# A minibinder against Leptospirillum ferrooxidans acylphosphatase

The target was acylphosphatase from Leptospirillum ferrooxidans, a small enzyme of a family that hydrolyses acyl phosphates.

Target sequence: MMSETPSGRPHFPTTAVTESIIVSGHVHGVGYRAFVLSHALRLGLWGKVRNQEDKTVLVVVSGLPDAIDQLVLELQKGPFGSRVDCVLRTSLGVAGEQSGPFVIDRDL

The site comprised a helix running from Y32 to L41, the G29–G31 loop leading into it, and loop segments carrying G78–F80 and I104–R106. The starting design was a 93-residue minibinder.

Starting sequence: SAAKRRAREGFGYALGDELVDLLADAAEAGLSPAETKREIRRLLRDFLRKNRDEMRRNGISRNEFLRFILEHKDRFGFDTSALLAVVREFLAQ

This is the structural model for those sequences.
């Protein structure tokens, strides 16, 4: 990994990473997916968000580590009408090539 | 106020979630653009009706919300042309 703290160091490439994030609480039926999409787009992140059968929300997100950290701060707040009980992050390592913008993944 | 803005944004997110599901279902069913627009009209009408009392409690009028949608169309991440056309129809009423 080539990433270092940003302050005062010479420029090095920052590598995009992927995280799997599970959000639990009252997060279905409150606009959580659109909330995640809006912030992910603003932060230049790619990936997907979906509702899970167990009433959690799954976010699979790729991008710069600092941007993902900022997304997580928003995930912990949630939109009006939600209650966020837990935001569980799992690192999936170096991200692959970006294949498109962040999307809401359909439920079946 | 900050509370009002948060509530207004929250209603926007709730509408966005419903639209994503509607648009995906419409595409899967092979609806024409005109049929999809009719479904968006129905969805928006029902959304405004079911959220009317909570919007009022938060100081958010119907037209304020509709103008907010026009101003923040980039938050949806999908083609909003049909939605915005419908929103303009509602504002013209």

Binder helix 1 supplied most of the interface. Its R6 and A7 met target F80, Y13 and D17 lay against the target helix, D21 paired with target R33, and V20, A24 and E28 reached the I104–R106 segment. All structures and effects on binding described here were computed, not measured, with each ranking reflecting a prediction of the interface.

## Edges of the interface

Trial 1, E28L in helix 1, ranked far lower than the starting design. The glutamate had formed a salt bridge with target R106, and with leucine the binder could not be placed reliably. Losing the charge pair may have mattered at this stage.

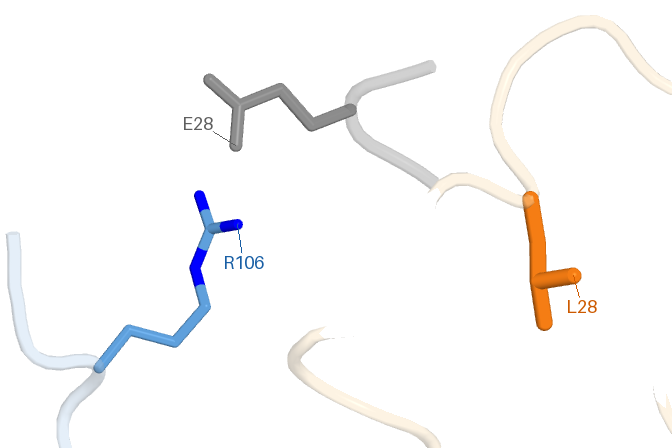
E28L overlaid on the earlier pose near target R106, with the old side chain gray, the new one orange and target residues blue. The close-ups each come from a single predicted structure, whose polar contacts are dashed; the text counts only contacts that most of the models share.

Trial 2 combined A14G and V20I and also ranked far lower. Binder A14 had grazed target G31, while V20 had rested on target I104. No dependable pose remained. Glycine can loosen a helix and isoleucine adds bulk, but neither effect was isolated.

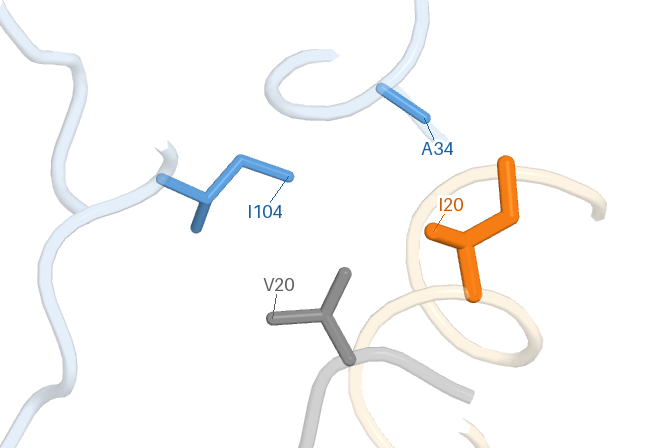
V20I overlaid on the earlier pose, beside target A34 and I104.

In trial 3, the binder loop substitution R75H ranked higher and became the working design. Arginine had brushed target L37 and S38, whereas histidine brushed only S38. Elsewhere, binder F11 gained packing against target F80. A shorter, mostly neutral side chain may have suited this edge, though such light contacts explained little.

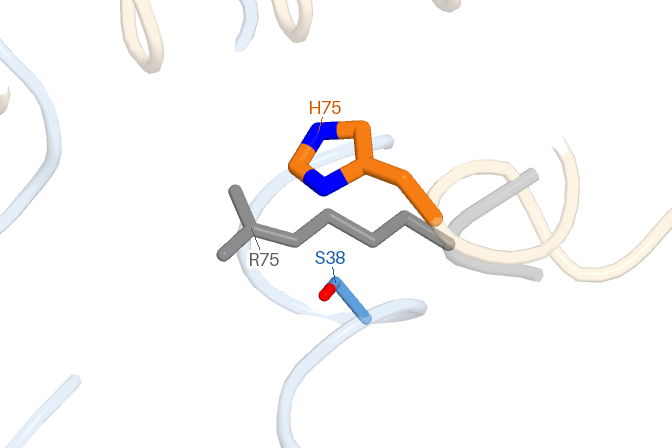
R75H beside target S38.

## The target helix face and the F80 loop

Trial 4 paired F11Y with Y13L and ranked far below the working design. Binder F11 had leaned on target F80, and Y13 had covered target G31, A34, F35 and S38. The variant had no reliable placement. Leucine may have been a poor replacement for a broad ring, but the new hydroxyl at position 11 could also have contributed.

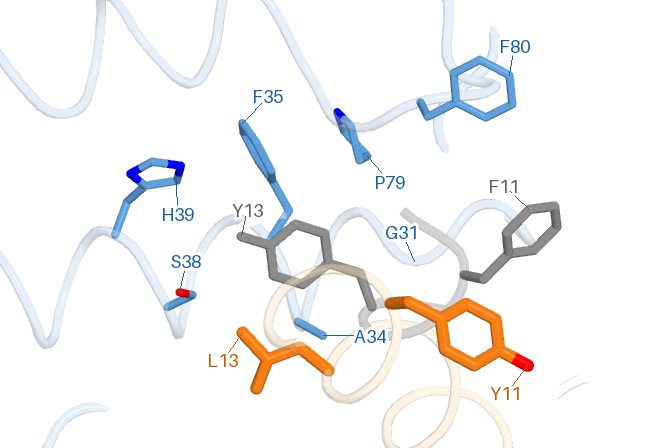
Y13L and F11Y with target G31, A34, F35, S38 and F80.

Y13M and N58L, made together in trial 5, likewise ranked far lower. Methionine replaced the ring on the target helix with a flexible chain, while leucine replaced a helix 2 amide that had only skimmed target F80. The pose became uncertain, and the two effects could not be separated.

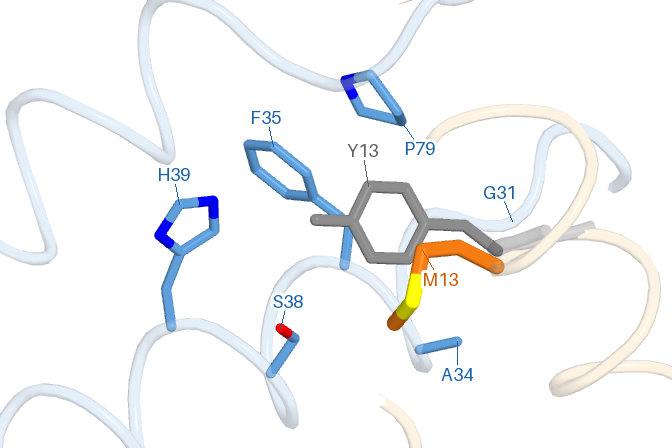
Y13M overlaid on the earlier pose, facing target G31, A34, F35 and S38.

Trial 6 tested R6K, which ranked far lower. Arginine had hydrogen-bonded to the backbone of target G78 and lain against F80. Lysine kept the charge but made only a glancing contact with F80, and a new hydrogen bond from binder D17 to the target G31 backbone did not compensate. Arginine's flat end group probably offered something that charge alone could not.

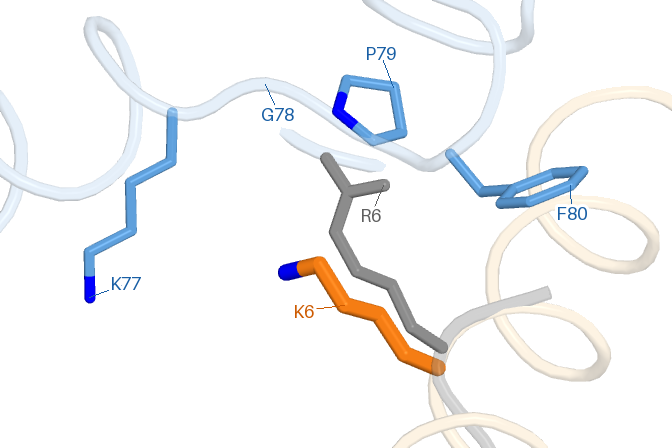
R6K beside target G78, P79 and F80.

With A7Q in trial 7, the design ranked lower. Glutamine still sat against target F80, as alanine had, but binder F11 and E54 both lost their packing on that ring. A small residue at position 7 seemed to leave room for other side chains to reach it.

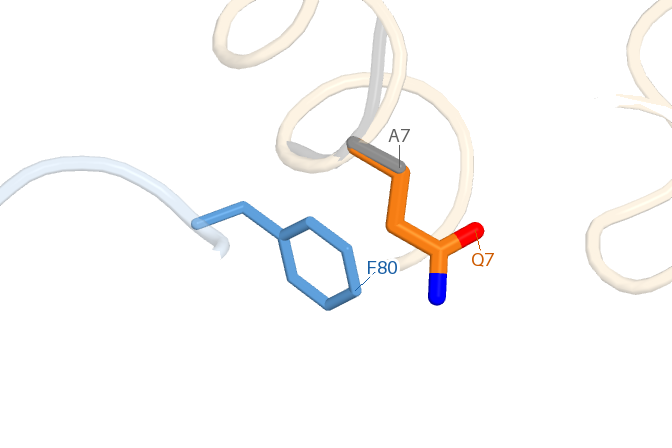
A7Q beside target F80.

Trial 8, Y13F, ranked far lower. Removing only the hydroxyl from the ring that lay on the target helix left no trustworthy pose. An aromatic ring was therefore apparently insufficient, although tyrosine's contacts included no hydrogen bond that would explain why.

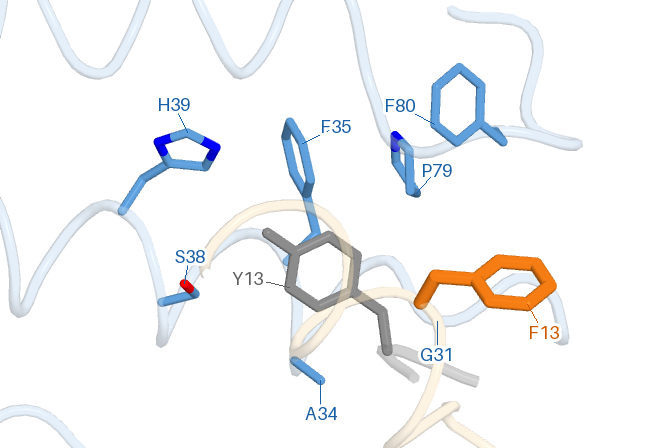
Y13F with target G31, A34, F35 and S38.

## The V30 loop and the surface around L37

In trial 9, A14M ranked higher and was carried forward with R75H. Alanine had scarcely reached target V30 and G31, whereas methionine extended from helix 1 to pack against V30. In binder helix 2, N58 took over from E54 against target F80. The longer nonpolar chain plausibly helped by covering a hydrophobic loop residue.

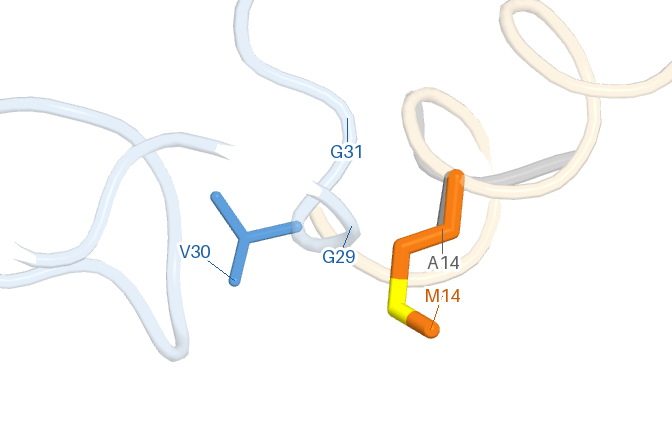
A14M beside target G29, V30 and G31.

Trial 10, F76M in the binder loop, ranked about the same and was not kept. Both side chains made only marginal contact with target L37, which may be why the exchange was tolerated. Binder Y13 gained packing against target P79 without evident benefit.

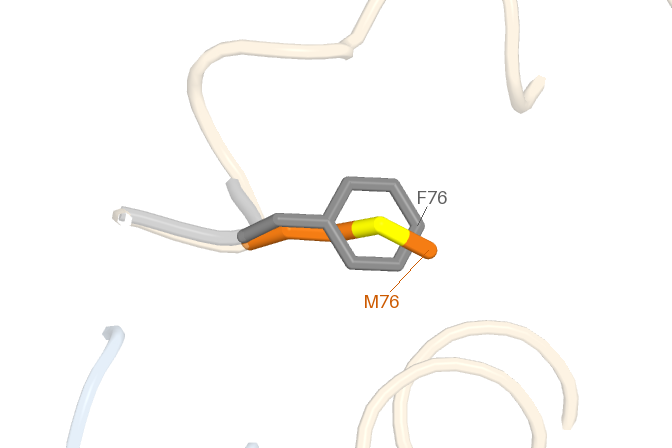
F76M, with no target residue close enough to be drawn.

The neighbouring substitution G77R ranked far lower in trial 11. Glycine had lightly touched target L37 and L41, and arginine left the binder without a credible placement. A large charged group may have fitted poorly beside those leucines, or the loop may have needed glycine's backbone freedom.

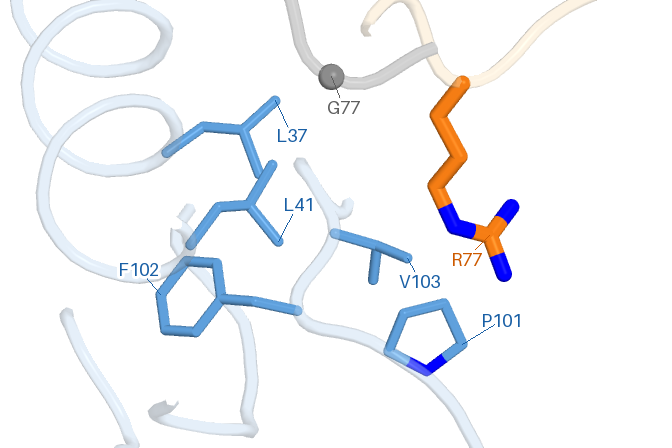
G77R overlaid on the earlier pose, near target L37, L41 and P101–V103.

## Around the start of the target helix

Trial 12 introduced Y13I and ranked far lower. Tyrosine had spanned the target surface from G31 to S38, and no convincing pose emerged without it. Isoleucine is shorter and branches near the backbone, so it probably could not cover the same area.

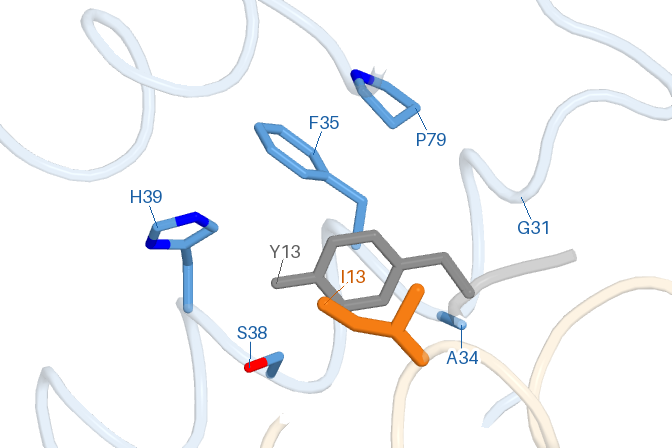
Y13I facing target G31, A34, F35 and S38.

M14H, in trial 13, ranked far lower too. Histidine traded methionine's packing on target V30 for a hydrogen bond to the G29 backbone, and the pose shifted. Binder Y13 picked up target P79 and E28 regained its salt bridge to target R106. However, binder F11 and N58 came off target F80, and binder D21 approached the like-charged target D107. The new contacts apparently did not repay the lost packing and possible repulsion.

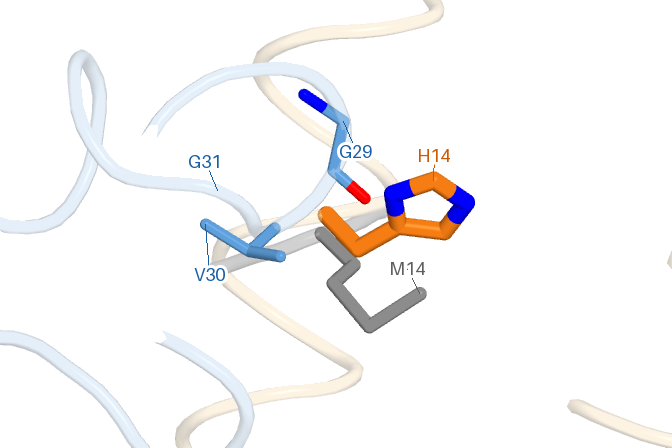
M14H beside target G29, V30 and G31.

Trial 14, D17L, ranked far below the working design. Aspartate had packed against target G31 and R33, formed a salt bridge with R33, and hydrogen-bonded to the backbone of Y32 and A34. The first turn of a helix exposes backbone NH groups that suit a carboxylate. Leucine could satisfy neither these nor the arginine, a likely reason that the pose became unreliable.

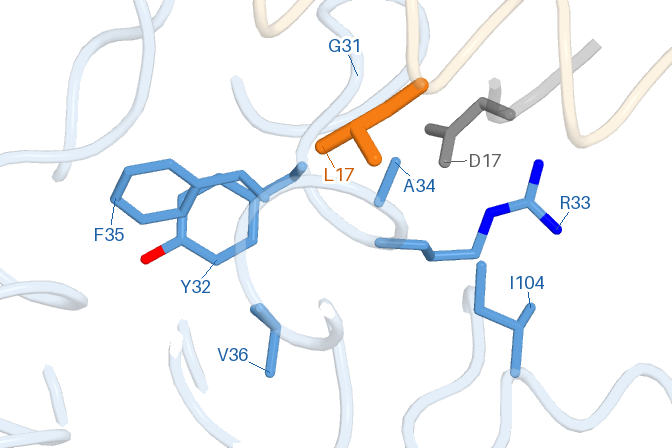
D17L overlaid on the earlier pose, at target G31, Y32, R33 and A34.

Trial 15 joined M14G with F76I, and the pair ranked far lower. Glycine gave up the packing on target V30 and merely grazed G31, while isoleucine made no consistent target contact. Binder N58 also lost its packing against target F80. The result fitted a benefit from methionine at position 14, though F76I may have shared the cost.

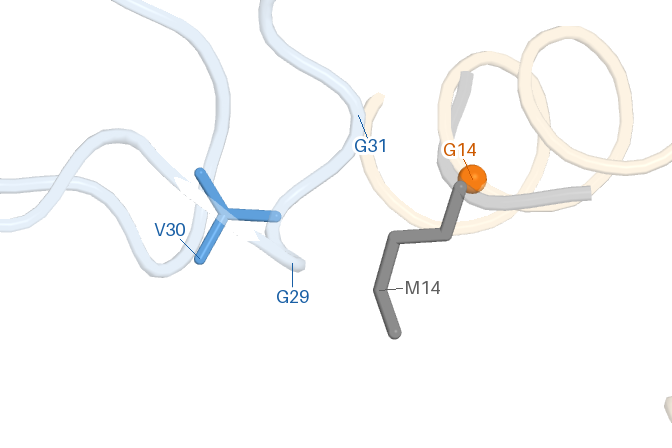
M14G beside target G29, V30 and G31.

## Along binder helix 1

In trial 16, R6F with V20S ranked higher, and both entered the working design. Phenylalanine gave up arginine's hydrogen bond to target G78 but packed against P79 as well as F80. Serine kept valine's contact with target I104, and binder D17 gained a hydrogen bond to the target G31 backbone. An aromatic ring suits a proline and phenylalanine surface, but neither substitution was tested alone, so the gain belonged to the pair.

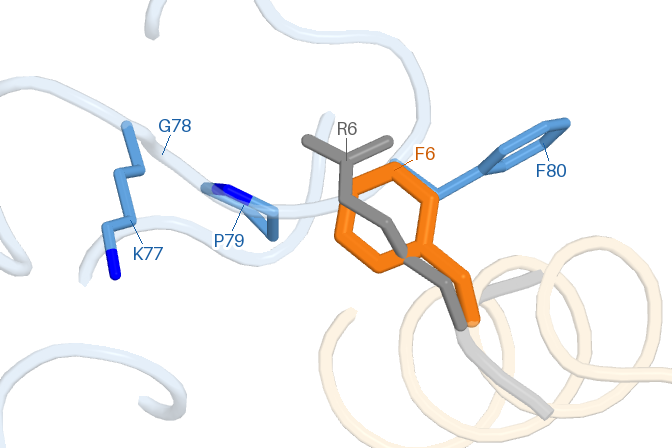
R6F beside target G78, P79 and F80.

Trial 17, Y13H, ranked far lower. Where tyrosine had lain along the target helix, histidine yielded no dependable arrangement. Its smaller, more polar ring presumably could not match tyrosine's reach and surface.

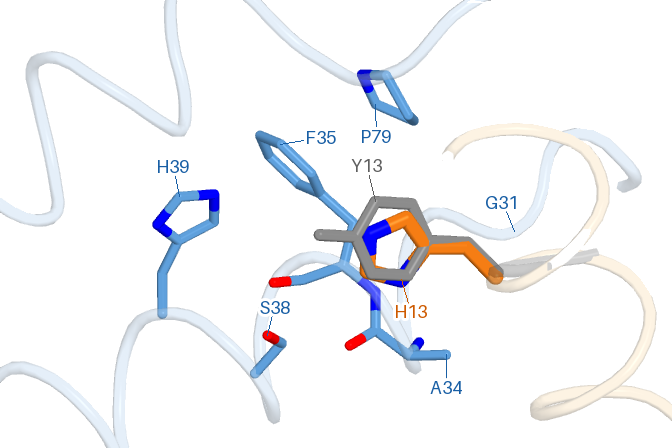
Y13H overlaid on the earlier pose, facing target G31, A34, F35 and S38.

E28P ranked far lower in trial 18. By then E28 had no persistent target contact, and proline made none either, yet the binder adopted a different pose. Direct contacts did not explain this. Proline lacks a backbone NH and may have distorted helix 1.

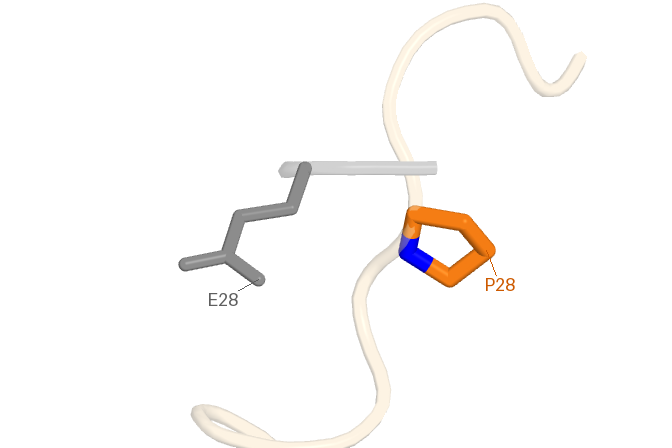
E28P with the old binder laid onto the new pose and no target residue close enough to be drawn.

Trial 19, F6Y, ranked about level with the working design and was not adopted. Tyrosine retained the packing on target P79 and F80 and added hydrogen bonds to the backbone of G78, P79 and F80. These may only have offset the cost of removing polar groups from water, suggesting that ring packing mattered more here.

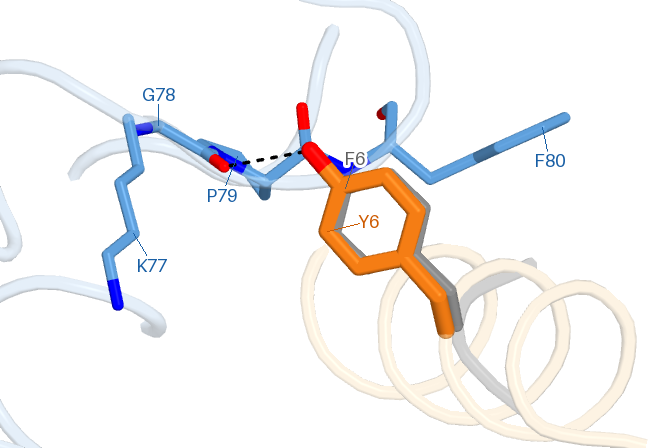
F6Y beside target G78, P79 and F80.

## The whole interface

The best design came from trial 16. It carried R6F, A14M, V20S and R75H, ranked far higher than the start, and had a confidently predicted interface.

Final sequence: SAAKRFAREGFGYMLGDELSDLLADAAEAGLSPAETKREIRRLLRDFLRKNRDEMRRNGISRNEFLRFILEHKDHFGFDTSALLAVVREFLAQ

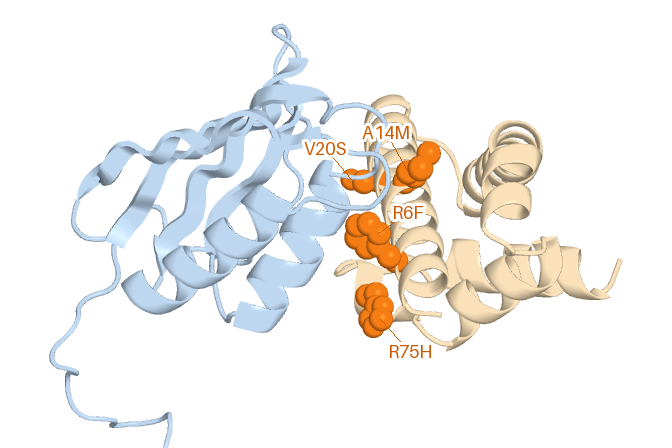
The final complex, with the target pale blue, the binder pale orange and side chains that differ from the start as orange spheres.

The predictions favored a binder helix anchored by tyrosine at position 13, lying across target G31, A34, F35 and S38, and aspartate at 17, capping the target helix and pairing with R33. Beside these, they favored methionine at 14 against target V30. Around target F80, the preferred arrangement had an aromatic ring at 6 and a small residue at 7, with binder F11 and N58 also packing there.

Toward the other end, binder S20 and A24 met target I104 and R106, while binder D21 and D25 formed salt bridges with target R33 and R106, although none of these was tested individually. In the binder loop, histidine was preferred to arginine at 75, and position 76 accepted phenylalanine or methionine.

The predictions argued against replacing Y13, even with phenylalanine, or removing the carboxylate at 17. They also disfavored lysine at 6, glutamine at 7, histidine at 14, leucine or proline at 28, and arginine at 77. Glycine at 14 was suspect too, though it appeared only alongside other substitutions.